Side-chain changes in a nanobody against a DUF1471 protein

The target was a DUF1471 domain-containing protein from Enterobacterales: MFRKIGLLAVLSAAFSGYALAENISKDVELTGLKFADTANGLKNIIGTGTNKTDHEINMVMIKFNLLQNGQIIGQAVDMANHVEPGQSWKISAAYNSIALKPDSFRVTEVSVH

The starting binder was a nanobody, numbered sequentially here: EVQLVESGGGVVQPGGSLRLSCAASGSGFIIINMYWYRQAAGIERELIATIWFDGSTEYVDSVKGRFTISRDNSENTMYLQMNSLRAEDTGLYYCAATAPSGINTDFYWGQGTLVTVSS

Predicted structure:
């Protein structure tokens, strides 16, 4: 468990409080959200989503604002289909860009259908 | 499974115009982000235009004001209108998109369409 981080003010807020503060839907839980580069060179926000309901979610959409120095500079979106009750999926919200260099992100929408 | 098919490439004189299309099939109209990449001979494939889910766009400086990316959700098609073409625009043009593949979102490539700008 690596909850203790060298830049405590930034990383602690981003790691533990950040995941909890960004769950804006009772039907899904979002955990472990972070920036990552994938093997294909894609720029991503990755993490884990979990269906907290007792029924299948036909589609869930998660929207993120990309931030640089506190300003919104773009958006990223993840979608998942047919998520069984209690099941988790891998969040992968690509934001490949020519010029955007986000330093943080914020969940702005979780739509469940 | 999403399939992307580009069309509209060809040979054109400097100063001319071409309109590229990228038709998506499979997942229907839920395509998240769409992109155009370009690969010139001897150079790595580079991102030149993006249209995000919210409709906002981004362009590399060398094509700003000359190229316009757009999407038609009713046709599941993206376009690249290329005006004032230059010899340096010659290359293989790829569309790409992110879309759900079952439970997870994946990144898809088209096959590419060749654009040649020559006198």
């Amino acid at each position: 468990m690596f909850r203790k981080i060298g830049l405590l003010a930034v990383l602690s807020a981003a790691f533990s409080g950040y995941a909890l503060a960004e769950n804006i839907s009772k039907d899904v839980e979002l955990t472990g959200l972070k920036f990552a580069d994938t093997a294909n060179g894609l720029k991503n926000i990755i993490g884990t989503g979990t269906n907290k309901t007792d029924h299948e979610i036909n589609m869930v959409m998660i929207k993120f604002n990309l931030l640089q120095n506190g300003q919104i500079i773009g958006q990223a979106v993840d979608m998942a289909n047919h998520v069984e009750p209690g099941q988790s999926w891998k969040i992968s919200a690509a934001y490949n860009s020519i010029a955007l260099k986000p330093d943080s992100f914020r969940v702005t929408e979780v739509s469940v259908h | 499974e999403v399939q992307l098919v580009e069309s509209g490439g060809g040979v054109v004189q400097p100063g001319g115009s071409l309109r590229l299309s990228c038709a998506a099939s499979g997942s229907g109209f839920i395509i998240i982000n769409m992109y155009w990449y370009r690969q010139a001979a001897g150079i790595e494939r580079e991102l030149i235009a993006t249209i995000w889910f919210d409709g906002s766009t981004e362009y590399v400086d060398s094509v700003k004001g000359r190229f316009t990316i757009s999407r038609d959700n009713s046709e599941n098609t993206m376009y690249l209108q290329m005006n004032s073409l230059r010899a340096e625009d010659t290359g293989l043009y790829y569309c790409a998109a992110t879309a759900p593949s079952g439970i997870n979102t994946d990144f898809y490539w088209g096959q590419g369409t060749l654009v040649t700008v020559s006198s």

All structures were computer models, and the effects on binding were predicted from them rather than measured.

The site lay mostly on the target's strands. Binder I30, I32, F53 and P100 gathered around target M79, while binder I103 in CDR3 rested on target V83 and W89. Binder Y35, Y37, L47, E58 and V60 met the target stretch running from N96 into a loop. Each trial altered the incumbent, the best design so far.

Trial 1, F53->R, was predicted to weaken binding greatly. This CDR2 ring had covered target M61, K63, V77 and M79. Arginine gave no reliable complex, perhaps because it brought positive charge to a greasy patch beside a lysine.

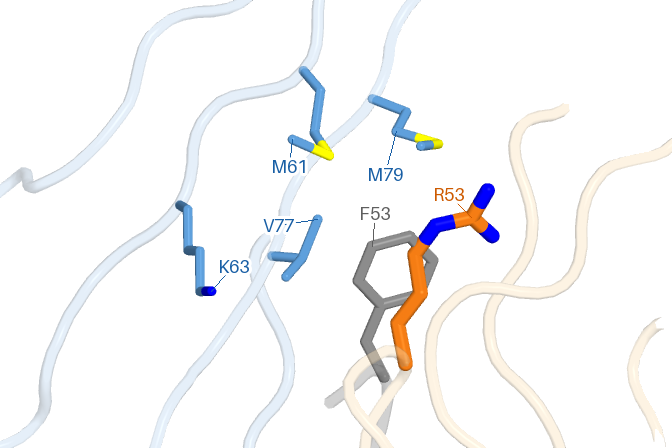
F53->R is shown with target M61, K63, V77 and M79, the old side chain gray, the new orange and the target residues blue. Dashes in these pictures mark polar contacts in a single prediction; the description keeps to bonds found in a majority of the models.

Trial 2, Y35->L, left computed binding about the same and was not kept. This CDR1 side chain moved from target N96 to L42. Binder N33 and Y37 lost hydrogen bonds, but binder W52 and E58 gained contact with target N96, possibly compensating.

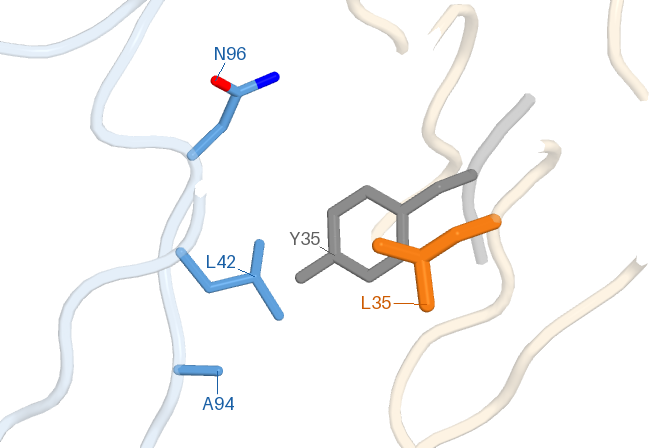
Y35->L is shown with target L42, A94 and N96.

Trial 3, I30->T + D54->E, made no real difference to predicted binding, so the incumbent stayed. Threonine in CDR1 still lay against target M79, and the longer CDR2 acid, like the shorter one, only grazed target Q75.

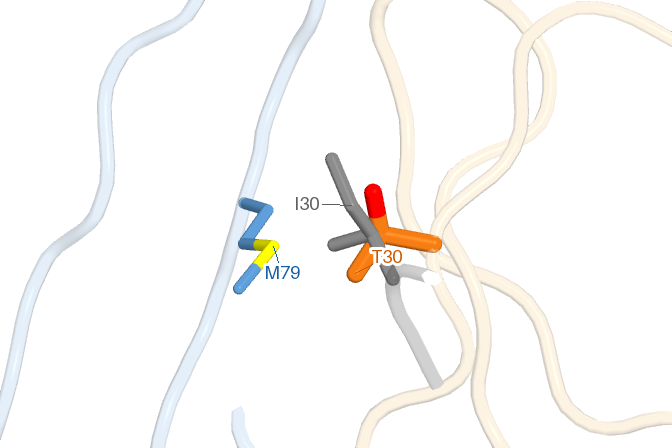
I30->T is shown with target M79.

In trial 4, F53->D + G102->S, computed binding fell sharply. No convincing complex emerged. Glycine in CDR3 had only brushed target N81, so I suspect the charge placed against target M61, V77 and M79, though the changes were not separated.

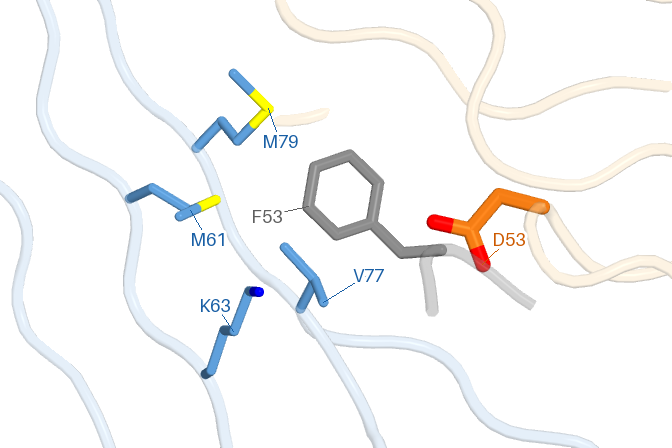
F53->D is shown with target M61, K63, V77 and M79.

Trial 5, E58->N + G102->S, was less likely to bind, by the model. The CDR2 glutamate had hydrogen-bonded to target S97 and the backbone of I98 and A99. The shorter, neutral asparagine bonded to target N96 instead, while binder S102 hardly engaged. Binder N33 also lost its bond to target A94. A looser hold on the target loop may have mattered, but neither change was tested alone.

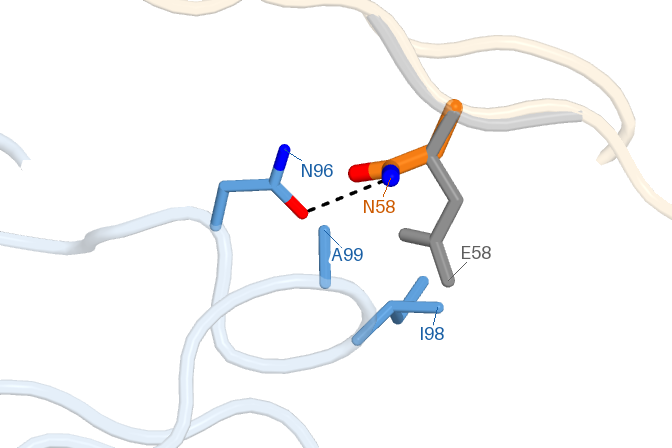
E58->N is shown with target N96, I98 and A99, the old binder laid onto the new pose.

Trial 6, T50->S, was predicted to strengthen binding and became the incumbent. This removed a methyl group in CDR2. Both residues only skimmed target N96, so the contacts did not explain the gain.

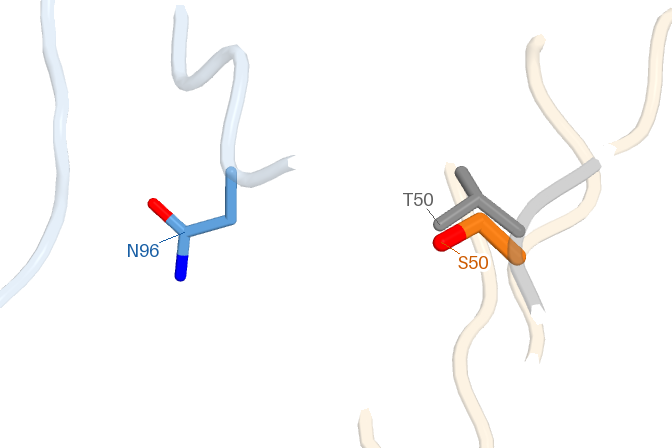
T50->S is shown with target N96.

Trial 7, I32->M, sent computed binding far down. The branched CDR1 isoleucine had sat on target V77 and M79, whereas methionine lay against D78, and binder Y35, W52 and F53 each lost a contact. Shape apparently mattered here beyond hydrophobicity.

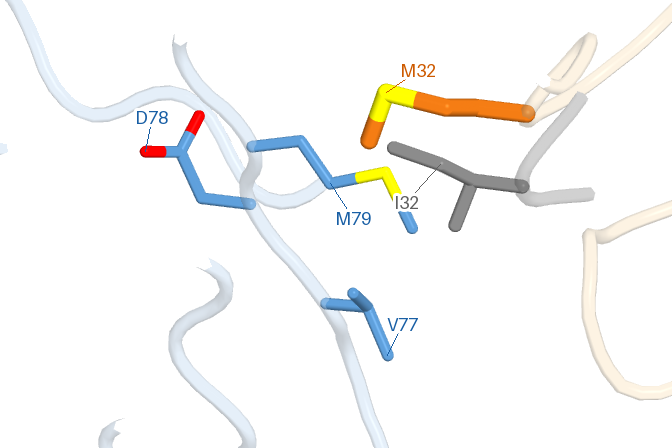
I32->M is shown with target V77, D78 and M79.

Trial 8, S56->E + T105->Y, left predicted binding essentially level and was not carried forward. Binder position 56 had no stable contact either way. In CDR3, tyrosine traded hydrogen bonds to target D78 and the M79 backbone for packing on M79. Binder I103 gained a backbone bond to target N81 but left V83, so gains and losses may have cancelled.

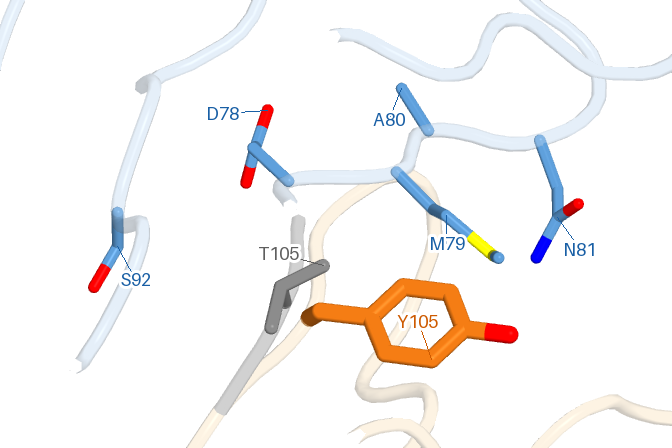
T105->Y is shown with target D78, M79, A80, N81 and S92.

Trial 9, I103->G, made the design far less likely to bind, by the model. Isoleucine had nestled against target V83, Q87 and W89. Glycine scarcely reached the target, probably leaving that surface uncovered and CDR3 more flexible.

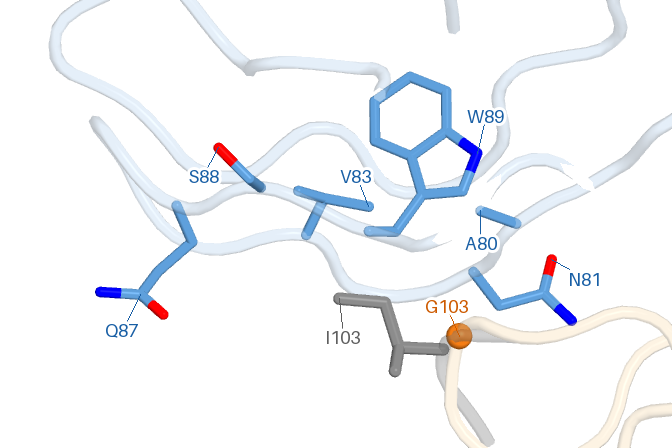
I103->G is shown with target A80, N81, V83, Q87, S88 and W89.

Trial 10, N33->I + W52->E + N104->Y, was predicted to weaken binding severely. The asparagines had hydrogen-bonded to the target backbone, N33 at A94 and N104 at K90, and the tryptophan had leaned on target S97. Losing those amides could have been costly, but without a dependable complex no single change could be blamed.

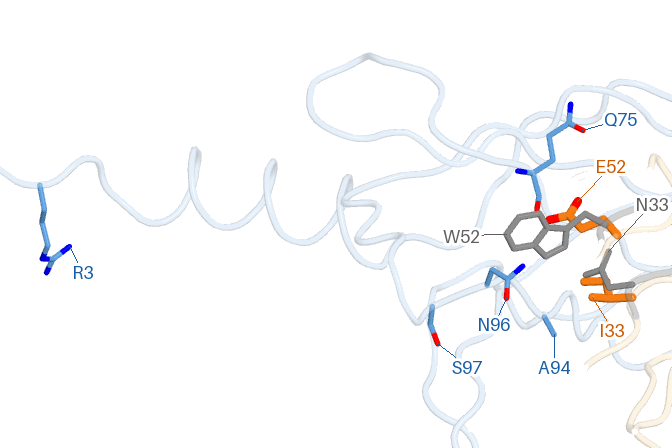
W52->E and N33->I are shown with target R3, Q75, A94, N96 and S97.

With trial 11, S50->K + T105->I, computed binding dropped steeply. The binder could not be placed reliably. Isoleucine lacked threonine's hydroxyl for bonding near target D78 and M79, yet trial 8 had tolerated losing those bonds. Crowding by the long lysine near target N96 was therefore also plausible.

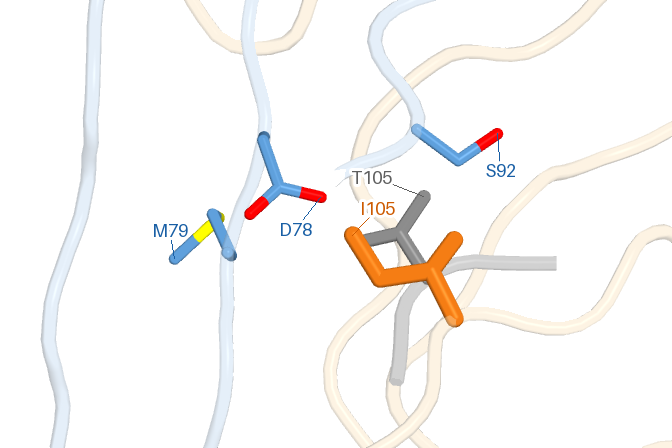
T105->I is shown with target D78, M79 and S92.

Trial 12, W52->Q + P100->F + T105->S, was much less likely to bind, by the model. Tryptophan had contacted target S97, proline M79 and N81, and threonine D78 and M79. Phenylalanine might have been too bulky for its CDR3 position, but there was no trustworthy structure to check.

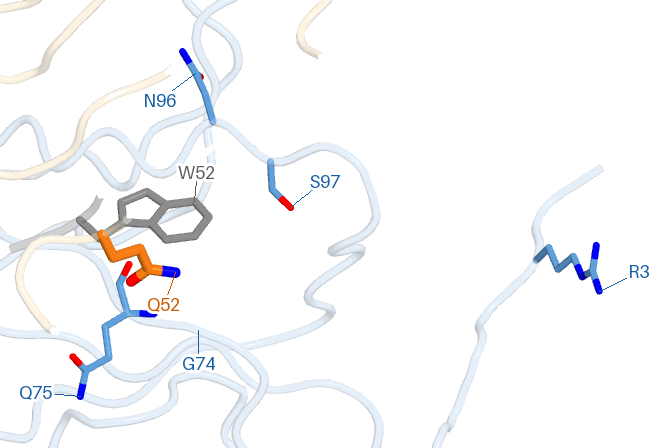
W52->Q is shown with target R3, G74, Q75, N96 and S97.

Trial 13, I103->T, lowered computed binding greatly. The smaller, polar threonine only brushed target V83 and W89, and binder N104 lost its bond to target K90. A new backbone bond between binder G102 and target N81 evidently did not compensate. As with glycine, missing hydrophobic bulk seemed the likely cause.

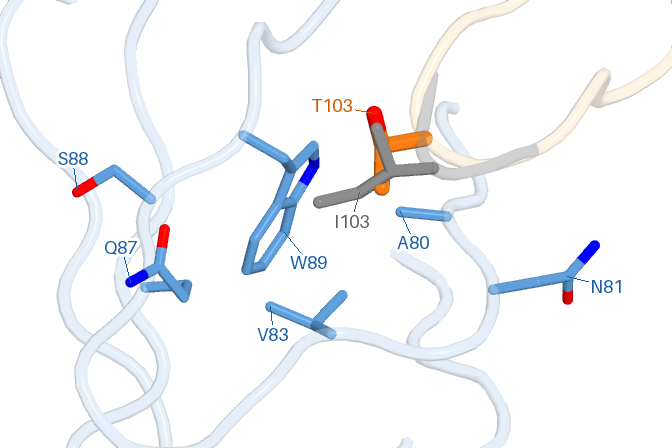
I103->T is shown with target A80, N81, V83, Q87, S88 and W89.

Trial 14, W52->N + P100->L + I103->L, raised computed binding, and all three changes were kept. Binder L103 retained the packing on target V83, Q87 and W89 and added a backbone bond to N81. Binder L100 reached target A80 as well as M79 and N81, while binder N52 gave up target S97. Binder Y35 and Y37 shifted from target N96 to L42 and N40, respectively. CDR3 seemed better seated, although this trial alone could not divide the credit.

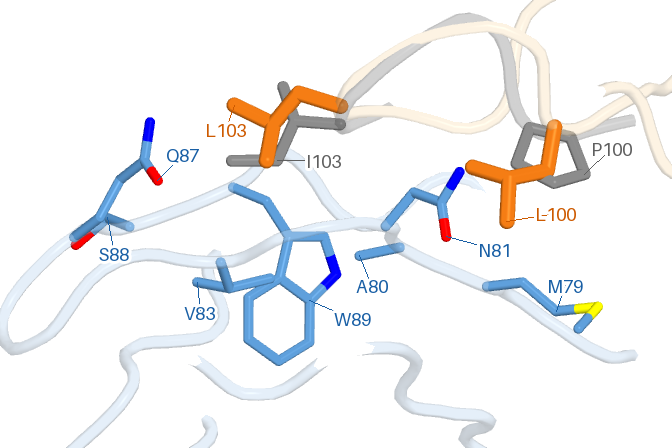
I103->L and P100->L are shown with target M79, A80, N81, V83, Q87, S88 and W89.

Trial 15, S50->T + F53->Y, was more likely to bind, by the model, and replaced the incumbent. Binder S50 had by now formed a hydrogen bond to target N96, which threonine preserved. Binder F53 had been packing only on target V77, whereas tyrosine covered M61, V77 and M79. Binder L47 also gained target G41 and N96. The broader aromatic contact may have helped, but it was not isolated from the return to threonine.

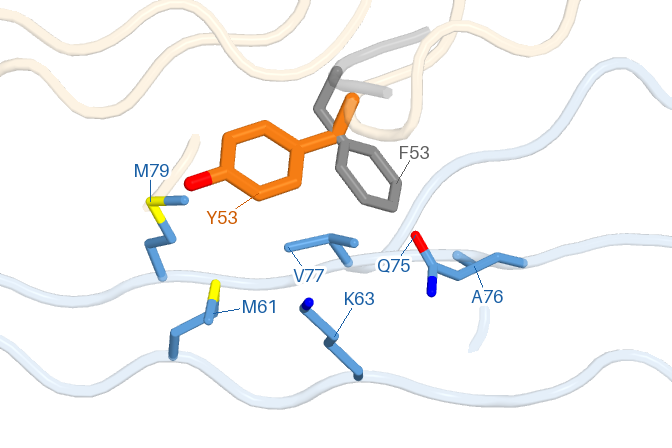
F53->Y is shown with target M61, K63, Q75, A76, V77 and M79.

Trial 16, L100->P, was predicted to weaken binding greatly, so leucine stayed. Proline lost contact with target A80, and hydrogen bonds from binder L103, N104 and T105 to the target backbone at N81, K90 and M79 disappeared. This reversal isolated leucine's value in that background, and suggested that proline's ring constrained how CDR3 lay along the strand.

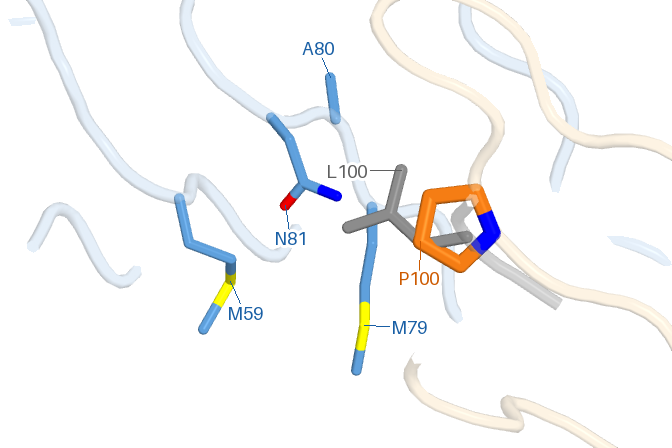
L100->P is shown with target M59, M79, A80 and N81.

The best design came from trial 15, carried W52->N + F53->Y + P100->L + I103->L, and was predicted to bind far better than the start, with a confidently modelled interface: EVQLVESGGGVVQPGGSLRLSCAASGSGFIIINMYWYRQAAGIERELIATINYDGSTEYVDSVKGRFTISRDNSENTMYLQMNSLRAEDTGLYYCAATALSGLNTDFYWGQGTLVTVSS

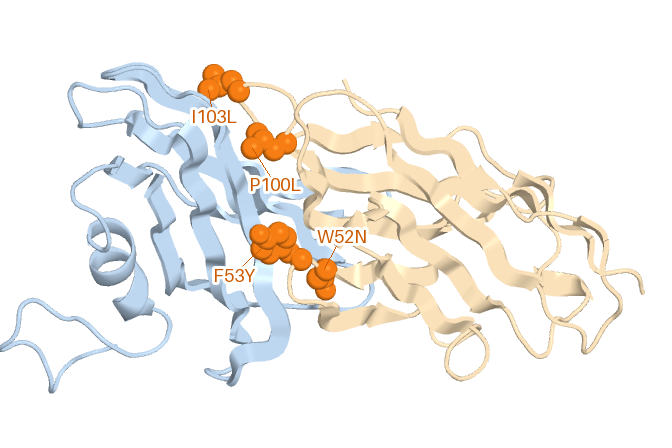
The final complex is shown with the target pale blue, the binder pale orange and side chains that differ from the start as orange spheres.

Against this target, the predictions favored well-fitted hydrophobic cover of the strands: an aromatic ring at binder 53 over target M61, V77 and M79, isoleucine at binder 32 on target V77 and M79, leucine at binder 100 along target M79 to N81, and leucine or isoleucine at binder 103 against target V83 and W89. Around that core, the favored design hydrogen-bonded to the target backbone through binder N33, Y37, L103, N104 and T105, and to target N96 through a small hydroxyl residue at binder 50. The predictions argued against methionine at binder 32, glycine or threonine at 103, charge at 53, and restoring proline at 100. Lysine at binder 50 and asparagine at 58 also looked unpromising, though each was tried only alongside another change.